# Side-chain swaps in a nanobody against a Cyanovirin-N domain-containing protein

Target, a Cyanovirin-N domain-containing protein from Colletotrichum (possibly one domain of it): MRMQISLSLVAAAAVQLVAAGDFSKTCNSMSYFSTTLSAKCTNTDYEPYDEDTDIDLTRCLANVGGQVVCRPGSPSFKFCDCGLAGDKKTLNCRCTDSTGTKKASSLNLDTCLSNSNGSLRC

Starting nanobody, numbered sequentially along the chain: QVQLVESGGGLVQAGGSLRLSCAASGRTSSINMVGWFRQAPGKERESVAAIDLDNGRLHYADSVKGRFTISRDNSKNTVYLQMNSLKPEDTAVYYCAAEEVDYDKMISGFDYWGQGTQVTVSS

In silico complex, binder last:
Amino acid sequence: MRMQISLSLVAAAAVQLVAAGDFSKTCNSMSYFSTTLSAKCTNTDYEPYDEDTDIDLTRCLANVGGQVVCRPGSPSFKFCDCGLAGDKKTLNCRCTDSTGTKKASSLNLDTCLSNSNGSLRC
Amino acid sequence: QVQLVESGGGLVQAGGSLRLSCAASGRTSSINMVGWFRQAPGKERESVAAIDLDNGRLHYADSVKGRFTISRDNSKNTVYLQMNSLKPEDTAVYYCAAEEVDYDKMISGFDYWGQGTQVTVSS
Repeated sequence: MRMQISLSLVAAAAVQLVAAGDFSKTCNSMSYFSTTLSAKCTNTDYEPYDEDTDIDLTRCLANVGGQVVCRPGSPSFKFCDCGLAGDKKTLNCRCTDSTGTKKASSLNLDTCLSNSNGSLRC
Repeated sequence: QVQLVESGGGLVQAGGSLRLSCAASGRTSSINMVGWFRQAPGKERESVAAIDLDNGRLHYADSVKGRFTISRDNSKNTVYLQMNSLKPEDTAVYYCAAEEVDYDKMISGFDYWGQGTQVTVSS
């Protein structure tokens, strides 16, 4: 029987989109400064332990017309002032658009960052 | 309201040291991060160092790692920046800033700023 392969491919694509996020489920001690997010994230190779990790969000995010968005394939995270919200996973930003106007926007980093065996990735 | 007052700036020879202080007053219980920023003439303001008051994590810009140390005196609501091995490129106005916890997902970032203290490092 070969036919569940097409359903598996659809499910794998959906799993891959979910697996590319949800870092806050296995990370703690989140802190944001400048363009870097730092955290302790669980490594489960043998015995689970928490590992210090950081990621430079200029590799992950873009300022699109004053809106902060997840765009790891073509990042352009410039001219933003950002900080973590109280939930420690939402990034609140004021970013400058092409006309020089600062605009407020927010990004839930669980839609962008994942824990890859103790390391933050986008 | 939170007020921040910087002190400790001045003129120093290259290789020297200064310690900056940031004294906070007012309603400081909601502050979750204190940071130091600097701005040289004709340049954009840049991040230098910060301390996360919730988890104690310290942050440093790459340009100051190993030379600068941020610390806190819990009894005085004061954050310090010890600056060692100073270089002429460290010359700037240094600002202390504080970030409140944003549980409502409103505007986040550093909400309170001091007026700045000049640091000048001569050759």

All structures and binding outcomes here come from computational prediction rather than measurement.

## Ala50→Gly, Asn55→Tyr and Ser108→Thr

In the binder's CDR2 loop, Ala50 rests against target Phe33, and Asn55 hydrogen-bonds to the backbone of target Ser29 and Met30. In CDR3, Ser108 contacts target Gly83 and Asn92 and bonds to the Leu84 backbone.

This candidate is predicted to perform worse than the incumbent, the best design so far, which is replaced only when beaten. Gly50 hardly reaches Phe33, Tyr55 trades hydrogen bonds for packing, and Thr108 shifts toward target Cys82 and Cys93. Any of these could contribute.

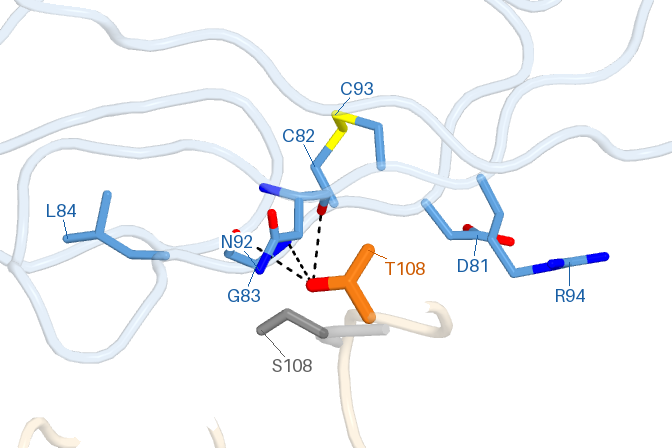
Ser108→Thr near target Gly83, Leu84 and Asn92, with the old side chain gray, the new one orange and target residues blue. These views use one predicted model apiece and draw its polar contacts as dashes; only those that persist from model to model count as bonds in the text.

## Asp54→Val

Asp54, in CDR2, only grazes target Lys88. The binder bearing valine underperforms the incumbent in the prediction. Val54 finds no lasting contact, and binder Asn55 and Asp102 lose hydrogen bonds. Removing a negative charge near a lysine may matter even when direct contact is slight.

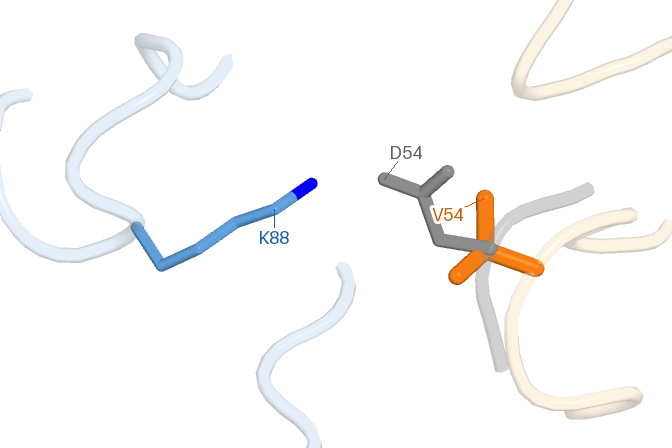
Asp54→Val beside target Lys88.

## Met33→His, Asp52→Pro and Asp102→Gln

Met33, in CDR1, lies against target Phe33. Binder Asp52 hydrogen-bonds to target Ser31, and Asp102 to target Gly86 and Asn92.

These swaps greatly weaken predicted binding, and the binder cannot be placed reliably. Proline cannot reproduce aspartate's side-chain hydrogen bond, a plausible cost, though the other swaps may share the blame.

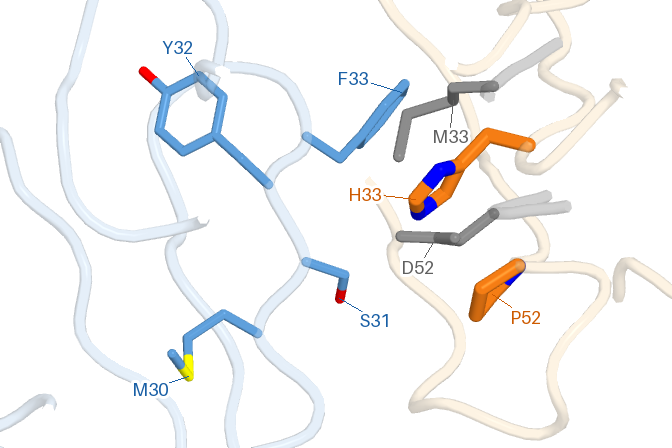
Met33→His and Asp52→Pro near target Ser31, Tyr32 and Phe33.

## Ile31→Leu, Asn55→Asp and Lys105→Tyr

Binder Ile31 has no consistent partner, Asn55 bonds to the target backbone, and Lys105 brushes target Asp87, Thr90, Asn92 and Ser106.

According to the prediction, this combination makes the binder far worse at holding the target. Leu31 remains unengaged and Tyr105 meets target Thr90, but Asp55 loses the backbone bonds. Aspartate lacks asparagine's hydrogen-bond-donating amide, which may explain part of the drop.

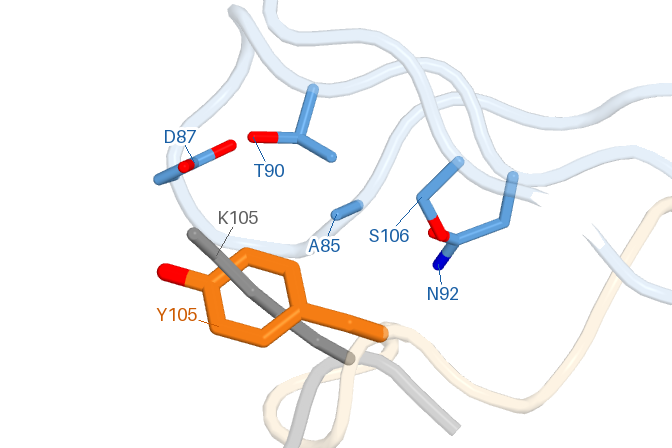
Lys105→Tyr near target Asp87, Thr90 and Asn92.

## Arg57→Glu, Asp102→Asn and Met106→Gln

Arg57, in CDR2, lies across target Ser31, Ser38 and Ala39, bonds to the Ser29 backbone and forms a salt bridge with the target's Asp52. Binder Asp102 bonds to target Gly86 and Asn92, which Met106 skims.

With these swaps applied, binding is presumably much reduced, and no dependable pose emerges. Glutamate could repel the aspartate that arginine attracts, although its effect is not isolated.

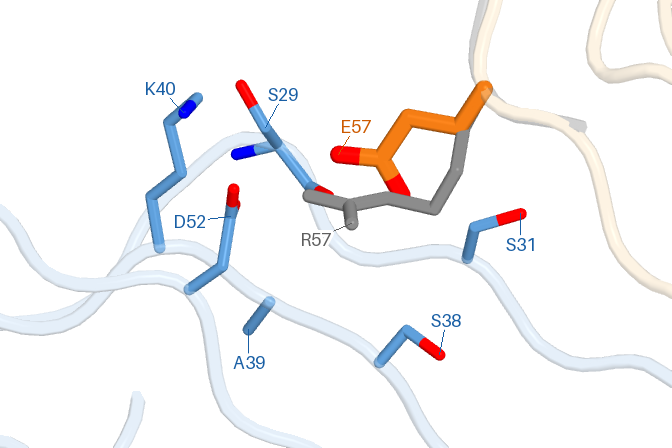
Arg57→Glu, laid onto the earlier design's pose, near target Ser31, Lys40 and Asp52.

## Glu99→Met

Glu99, in CDR3, makes only faint contact with target Gly83 and Leu84. When methionine is introduced, predicted binding improves, and this candidate becomes the incumbent. Met99 settles against Gly83. Glycine leaves the strand's backbone exposed, and a nonpolar side chain probably covers it more cheaply than a carboxylate that must shed water.

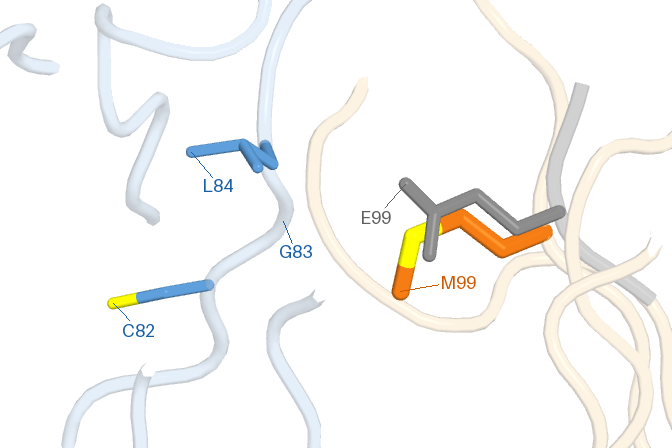
Glu99→Met beside target Cys82, Gly83 and Leu84.

## Asn55→His, His59→Tyr and Asp102→Glu

Binder Asn55 holds the target backbone, while His59 bonds to target Ser31 and leans on Phe33. Asp102 now just brushes target Ala85 and Asn92.

Against the target, this variant is expected to perform far worse than the incumbent. Tyr59 bonds to target Ser31 and Ser38, and Glu102 scarcely engages. However, His55 loses the backbone bonds, and the salt bridges of binder Asp54 and Arg57 disappear. These losses may outweigh tyrosine's gains.

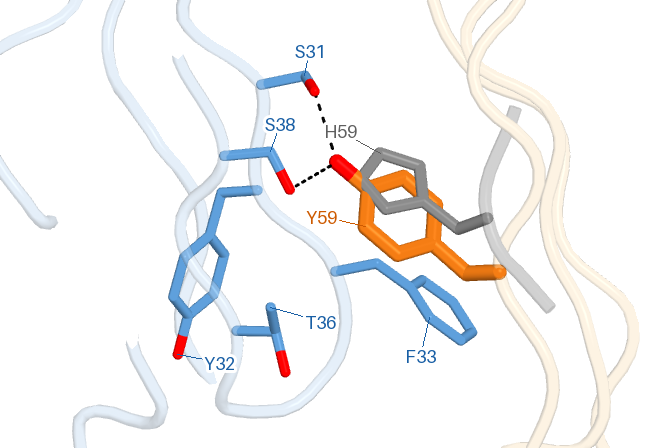
His59→Tyr near target Ser31, Phe33, Thr36 and Ser38.

## Asp54→Ser and Gly109→Asp

In the incumbent, Asp54 forms a salt bridge with target Lys88, and CDR3's Gly109 sits lightly against target Cys82 and Gly83.

The modelled binder bearing both swaps falls far short of the incumbent. Neither new residue keeps a contact, and the pose shifts: binder Met99 leaves Gly83, while Arg57 nears the like-charged target Lys40. Together with the valine result, this suggests that position 54 benefits from its charge.

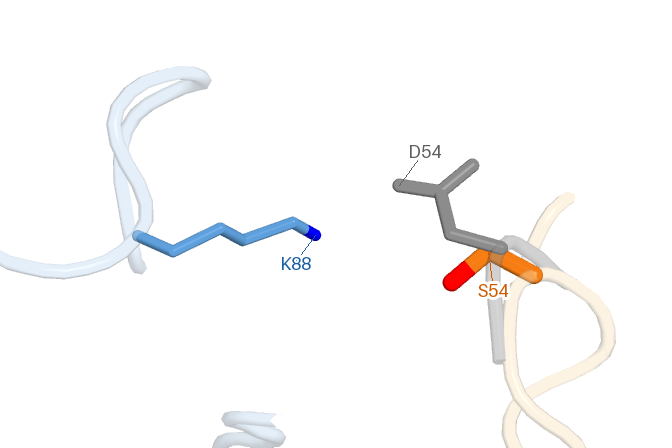
Asp54→Ser beside target Lys88.

## Asp52→Tyr and Val101→Ile

Binder Asp52 bonds to target Ser31, and Val101 grazes target Gly86. This pair sharply weakens predicted binding and leaves no trustworthy pose. A bulky ring may not fit where the short aspartate sits, but Ile101 cannot be cleared of blame.

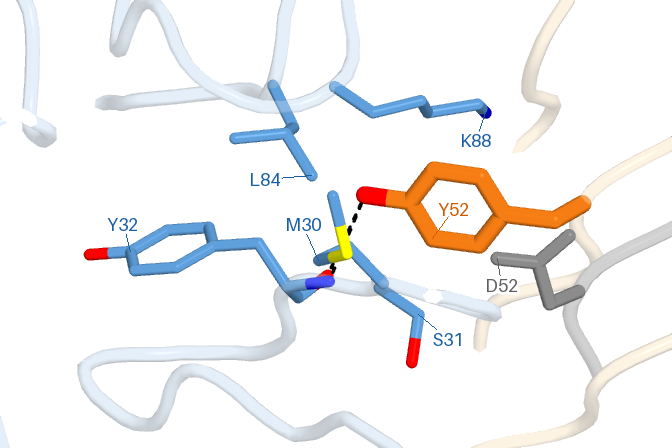
Asp52→Tyr near target Ser31, Tyr32 and Lys88.

## Arg57→His, Ser108→Asn and Gly109→Asp

Binder Arg57 reaches target Ser29, Ser31, Ser38, Ala39 and Asp52. Ser108 now bonds to target Asp81, Asn92 and Arg94, and Gly109 skims target Cys82 and Gly83.

The prediction makes this candidate far worse at holding the target. His57 bonds to Ser38 and Asp109 pairs with Arg94, but Asn108 loses serine's bonds, and the contacts of binder Asp54 and Met99 lapse. A new salt bridge apparently need not repay disruption elsewhere.

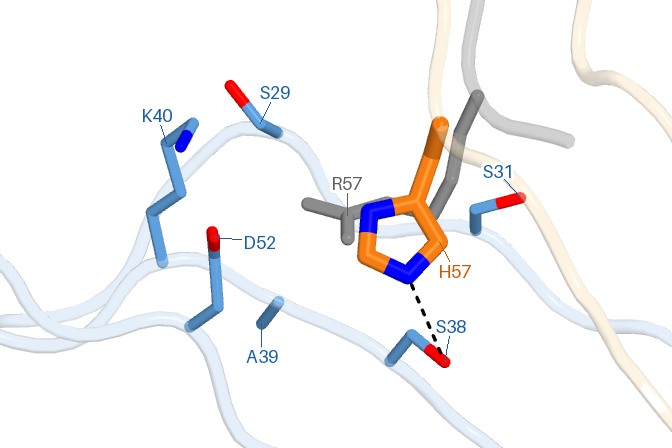
Arg57→His near target Ser31, Ser38 and Asp52.

## Arg57→Tyr, Met99→Arg and Tyr103→Phe

Binder Arg57 spans the target's serines and Asp52, Met99 covers target Gly83, and Tyr103 rests on target Gly86.

With these swaps, computed binding is greatly reduced. Tyr57 keeps some packing without the salt bridge, and Phe103 stays on Gly86. Arg99 leaves Gly83 to bond with the backbone of target Tyr32, again hinting that a charged residue covers Gly83 poorly.

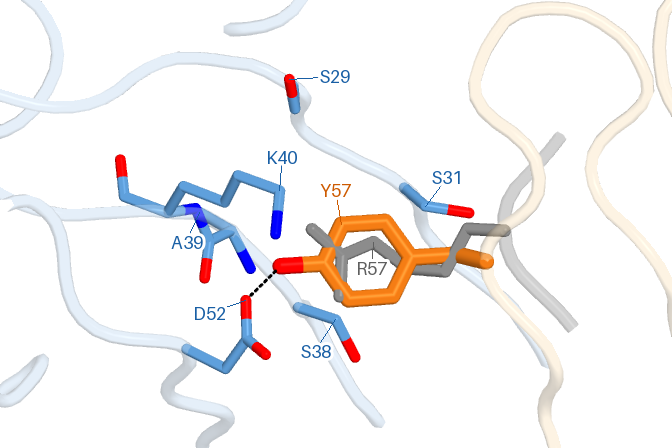
Arg57→Tyr near target Ser31, Ser38 and Asp52.

## Met33→Leu, Arg57→Thr and Met99→Tyr

Binder Met33 contacts target Phe33, Arg57 retains its broad network, and Met99 lies on target Gly83.

When these swaps enter the incumbent, predicted binding improves, and all three are carried forward. Leu33 touches the target only lightly, and Thr57 keeps just the Ser31 contact, so arginine's salt bridge is dispensable here. Tyr99 covers Gly83 and adds a hydrogen bond to the target's Leu84 backbone. A flat ring with a polar tip plausibly suits exposed backbone, though no swap earns the credit alone.

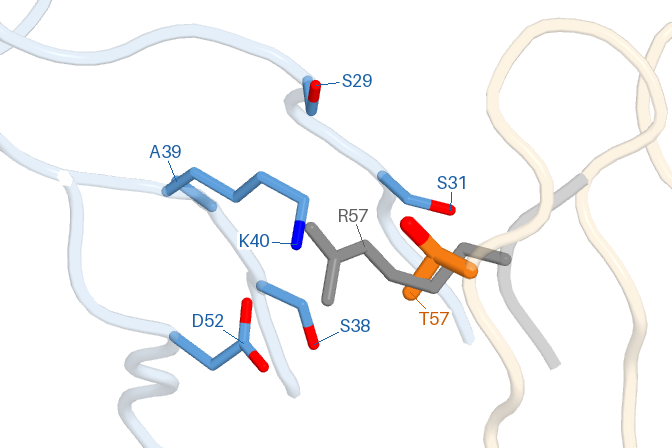
Arg57→Thr near target Ser29, Ser31 and Asp52.

## Ile107→Ala and Ser108→Tyr

In CDR3, Ile107 leans on target Arg94, while Ser108 contacts target Cys82 and bonds to the Asn92 backbone.

This variant is predicted to perform on par with the incumbent and is not kept. Ala107 loses contact, while Tyr108 meets Asn92 and pairs backbone to backbone with Cys82. Either this stretch is tolerant or the changes offset each other.

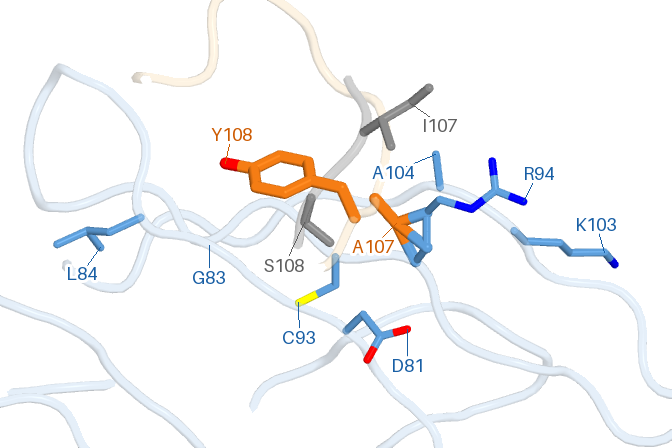
Ile107→Ala and Ser108→Tyr near target Gly83, Cys93 and Arg94.

## Asn55→Phe

Binder Asn55 still bonds to the backbone of target Ser29 and Met30. The binder bearing phenylalanine underperforms the incumbent by a wide predicted margin. Phe55 touches target Ser29 and Lys88, but its ring cannot make those hydrogen bonds. This lone swap is the clearest evidence that they matter, consistent with the tyrosine, aspartate and histidine candidates.

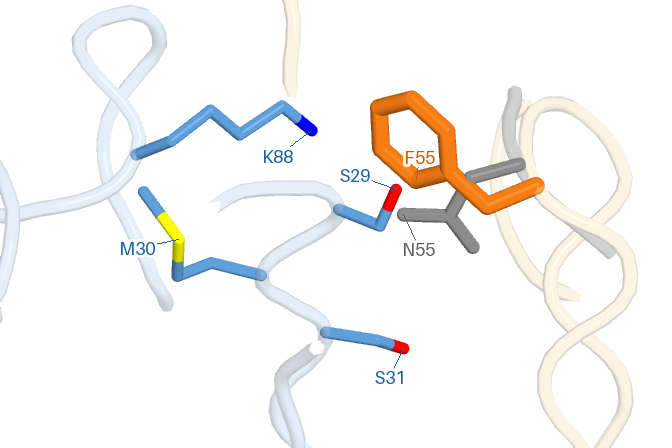
Asn55→Phe near target Ser29, Met30 and Lys88.

## Val101→Ser and Tyr103→Ser

Binder Val101 skims the target from Leu84 to Lys88, and Tyr103 rests on target Gly86.

The two serines strengthen predicted binding and join the incumbent. Ser101 fits against target Ala85, Ser103 makes no lasting contact, and binder Asp102 gains a hydrogen bond to the Gly86 backbone. Smaller neighbours may let the aspartate approach this target loop.

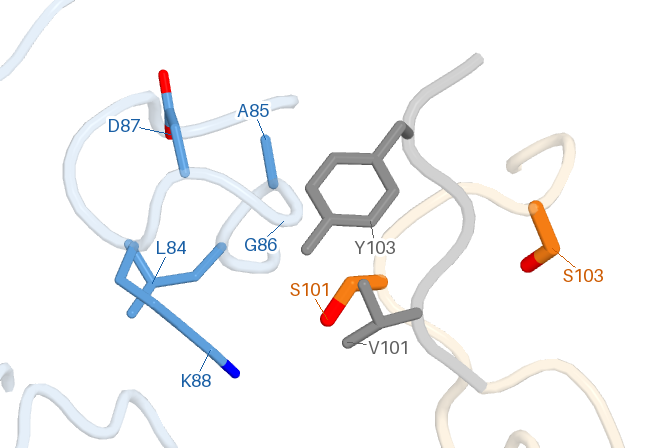
Val101→Ser and Tyr103→Ser near target Ala85 and Gly86.

## Ala50→Trp, Lys105→Asp and Phe110→Met

Binder Ala50 and Phe110 both press against target Phe33, while Lys105 has no regular partner.

According to the prediction, this candidate holds the target far worse, with no reliable placement. Tryptophan may crowd Phe33 and methionine removes an aromatic partner, but neither effect can be separated from the charge reversal at 105.

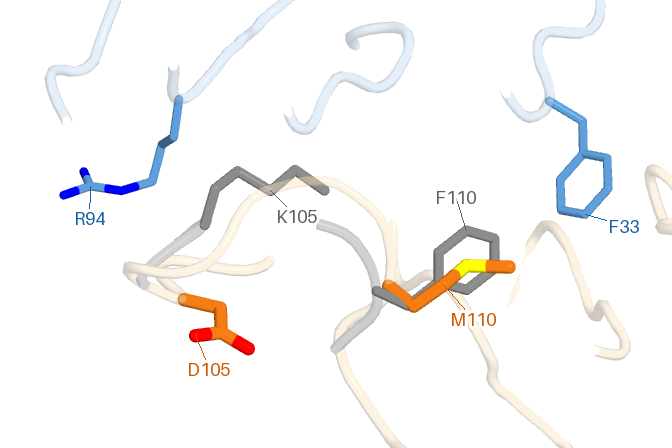
Lys105→Asp and Phe110→Met, laid onto the earlier design's pose, with target Phe33 and Arg94.

## Gly109→Arg

Binder Gly109 now grazes target Asp81. With arginine in place, binding is presumably maintained, and the incumbent stays. Arg109 approaches the like-charged target Arg94, and binder Asp102 loses its bond to target Gly86. The contacts do not explain why this costs so little.

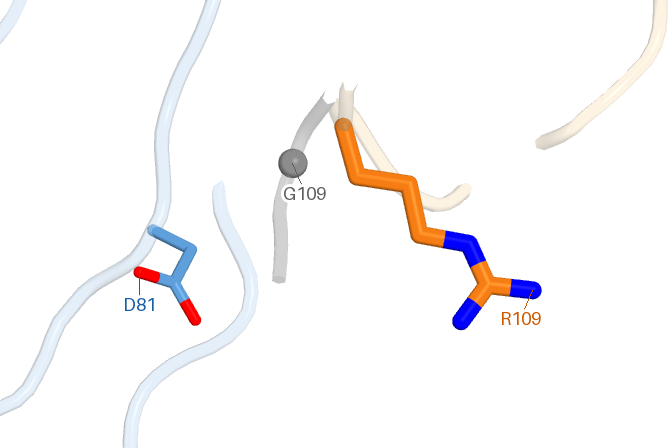
Gly109→Arg beside target Asp81.

## Asn32→Met

Asn32, in CDR1, makes only glancing contact with target Lys88. When methionine is introduced, predicted binding weakens, so the swap is dropped. Met32 meets target Leu84 and Lys88, and binder Asp52 gains a salt bridge to that lysine, but Asp102 loses its Gly86 bond. That loss is an incomplete explanation, since Gly109→Arg tolerates it.

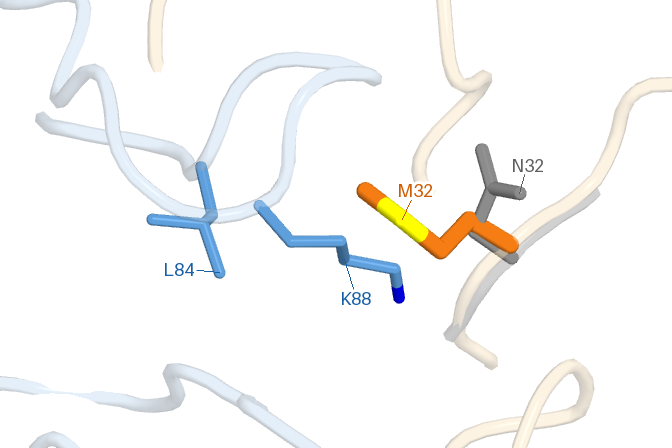
Asn32→Met beside target Leu84 and Lys88.

## The resulting design

The best design carries Met33→Leu, Arg57→Thr, Glu99→Tyr (by way of methionine), Val101→Ser and Tyr103→Ser. It is predicted to bind far better than the start, with a confidently modelled interface.

Final sequence: QVQLVESGGGLVQAGGSLRLSCAASGRTSSINLVGWFRQAPGKERESVAAIDLDNGTLHYADSVKGRFTISRDNSKNTVYLQMNSLKPEDTAVYYCAAYESDSDKMISGFDYWGQGTQVTVSS

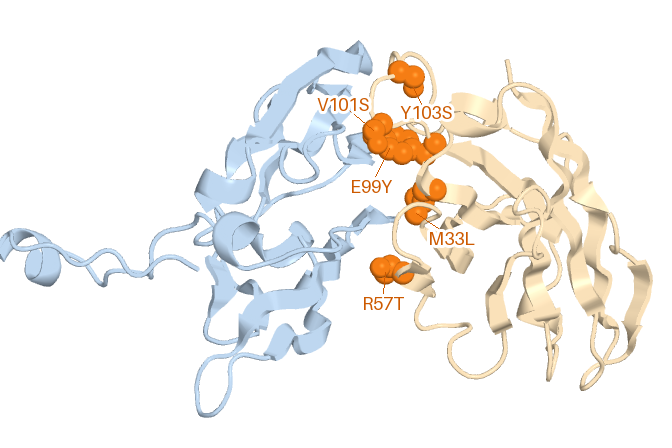
The whole final complex, with the target pale blue, the binder pale orange and side chains differing from the start as orange spheres.

## What this target wants from a binder

Around target Phe33, the predictions favor a snug enclosure: binder framework residues Phe37 and Ser47, a small Ala50, and the rings of His59 and Phe110. Beside it, they favor compact polar side chains, with binder Asp52 and His59 bonding to target Ser31 and Thr57 resting against it. Binder Asn55 has the strongest support, probably because its amide engages the backbone of target Ser29 and Met30. Binder Asp54 supplies a negative charge for target Lys88.

In CDR3, they favor an uncharged side chain at 99 covering target Gly83, with tyrosine also reaching the Leu84 backbone. Small serines flanking binder Asp102 appear to suit the target's Ala85–Gly86 loop. Positions 107 to 109 tolerate some changes, though both candidates containing Asp109 fare badly.

The predictions argue against replacing binder Asn55 or removing Asp54's charge. Less certainly, because the swaps come in groups, they disfavor bulk at 50, proline or tyrosine at 52, and glutamate at 57. Above all, they give little reason to trade an established backbone hydrogen bond for extra packing.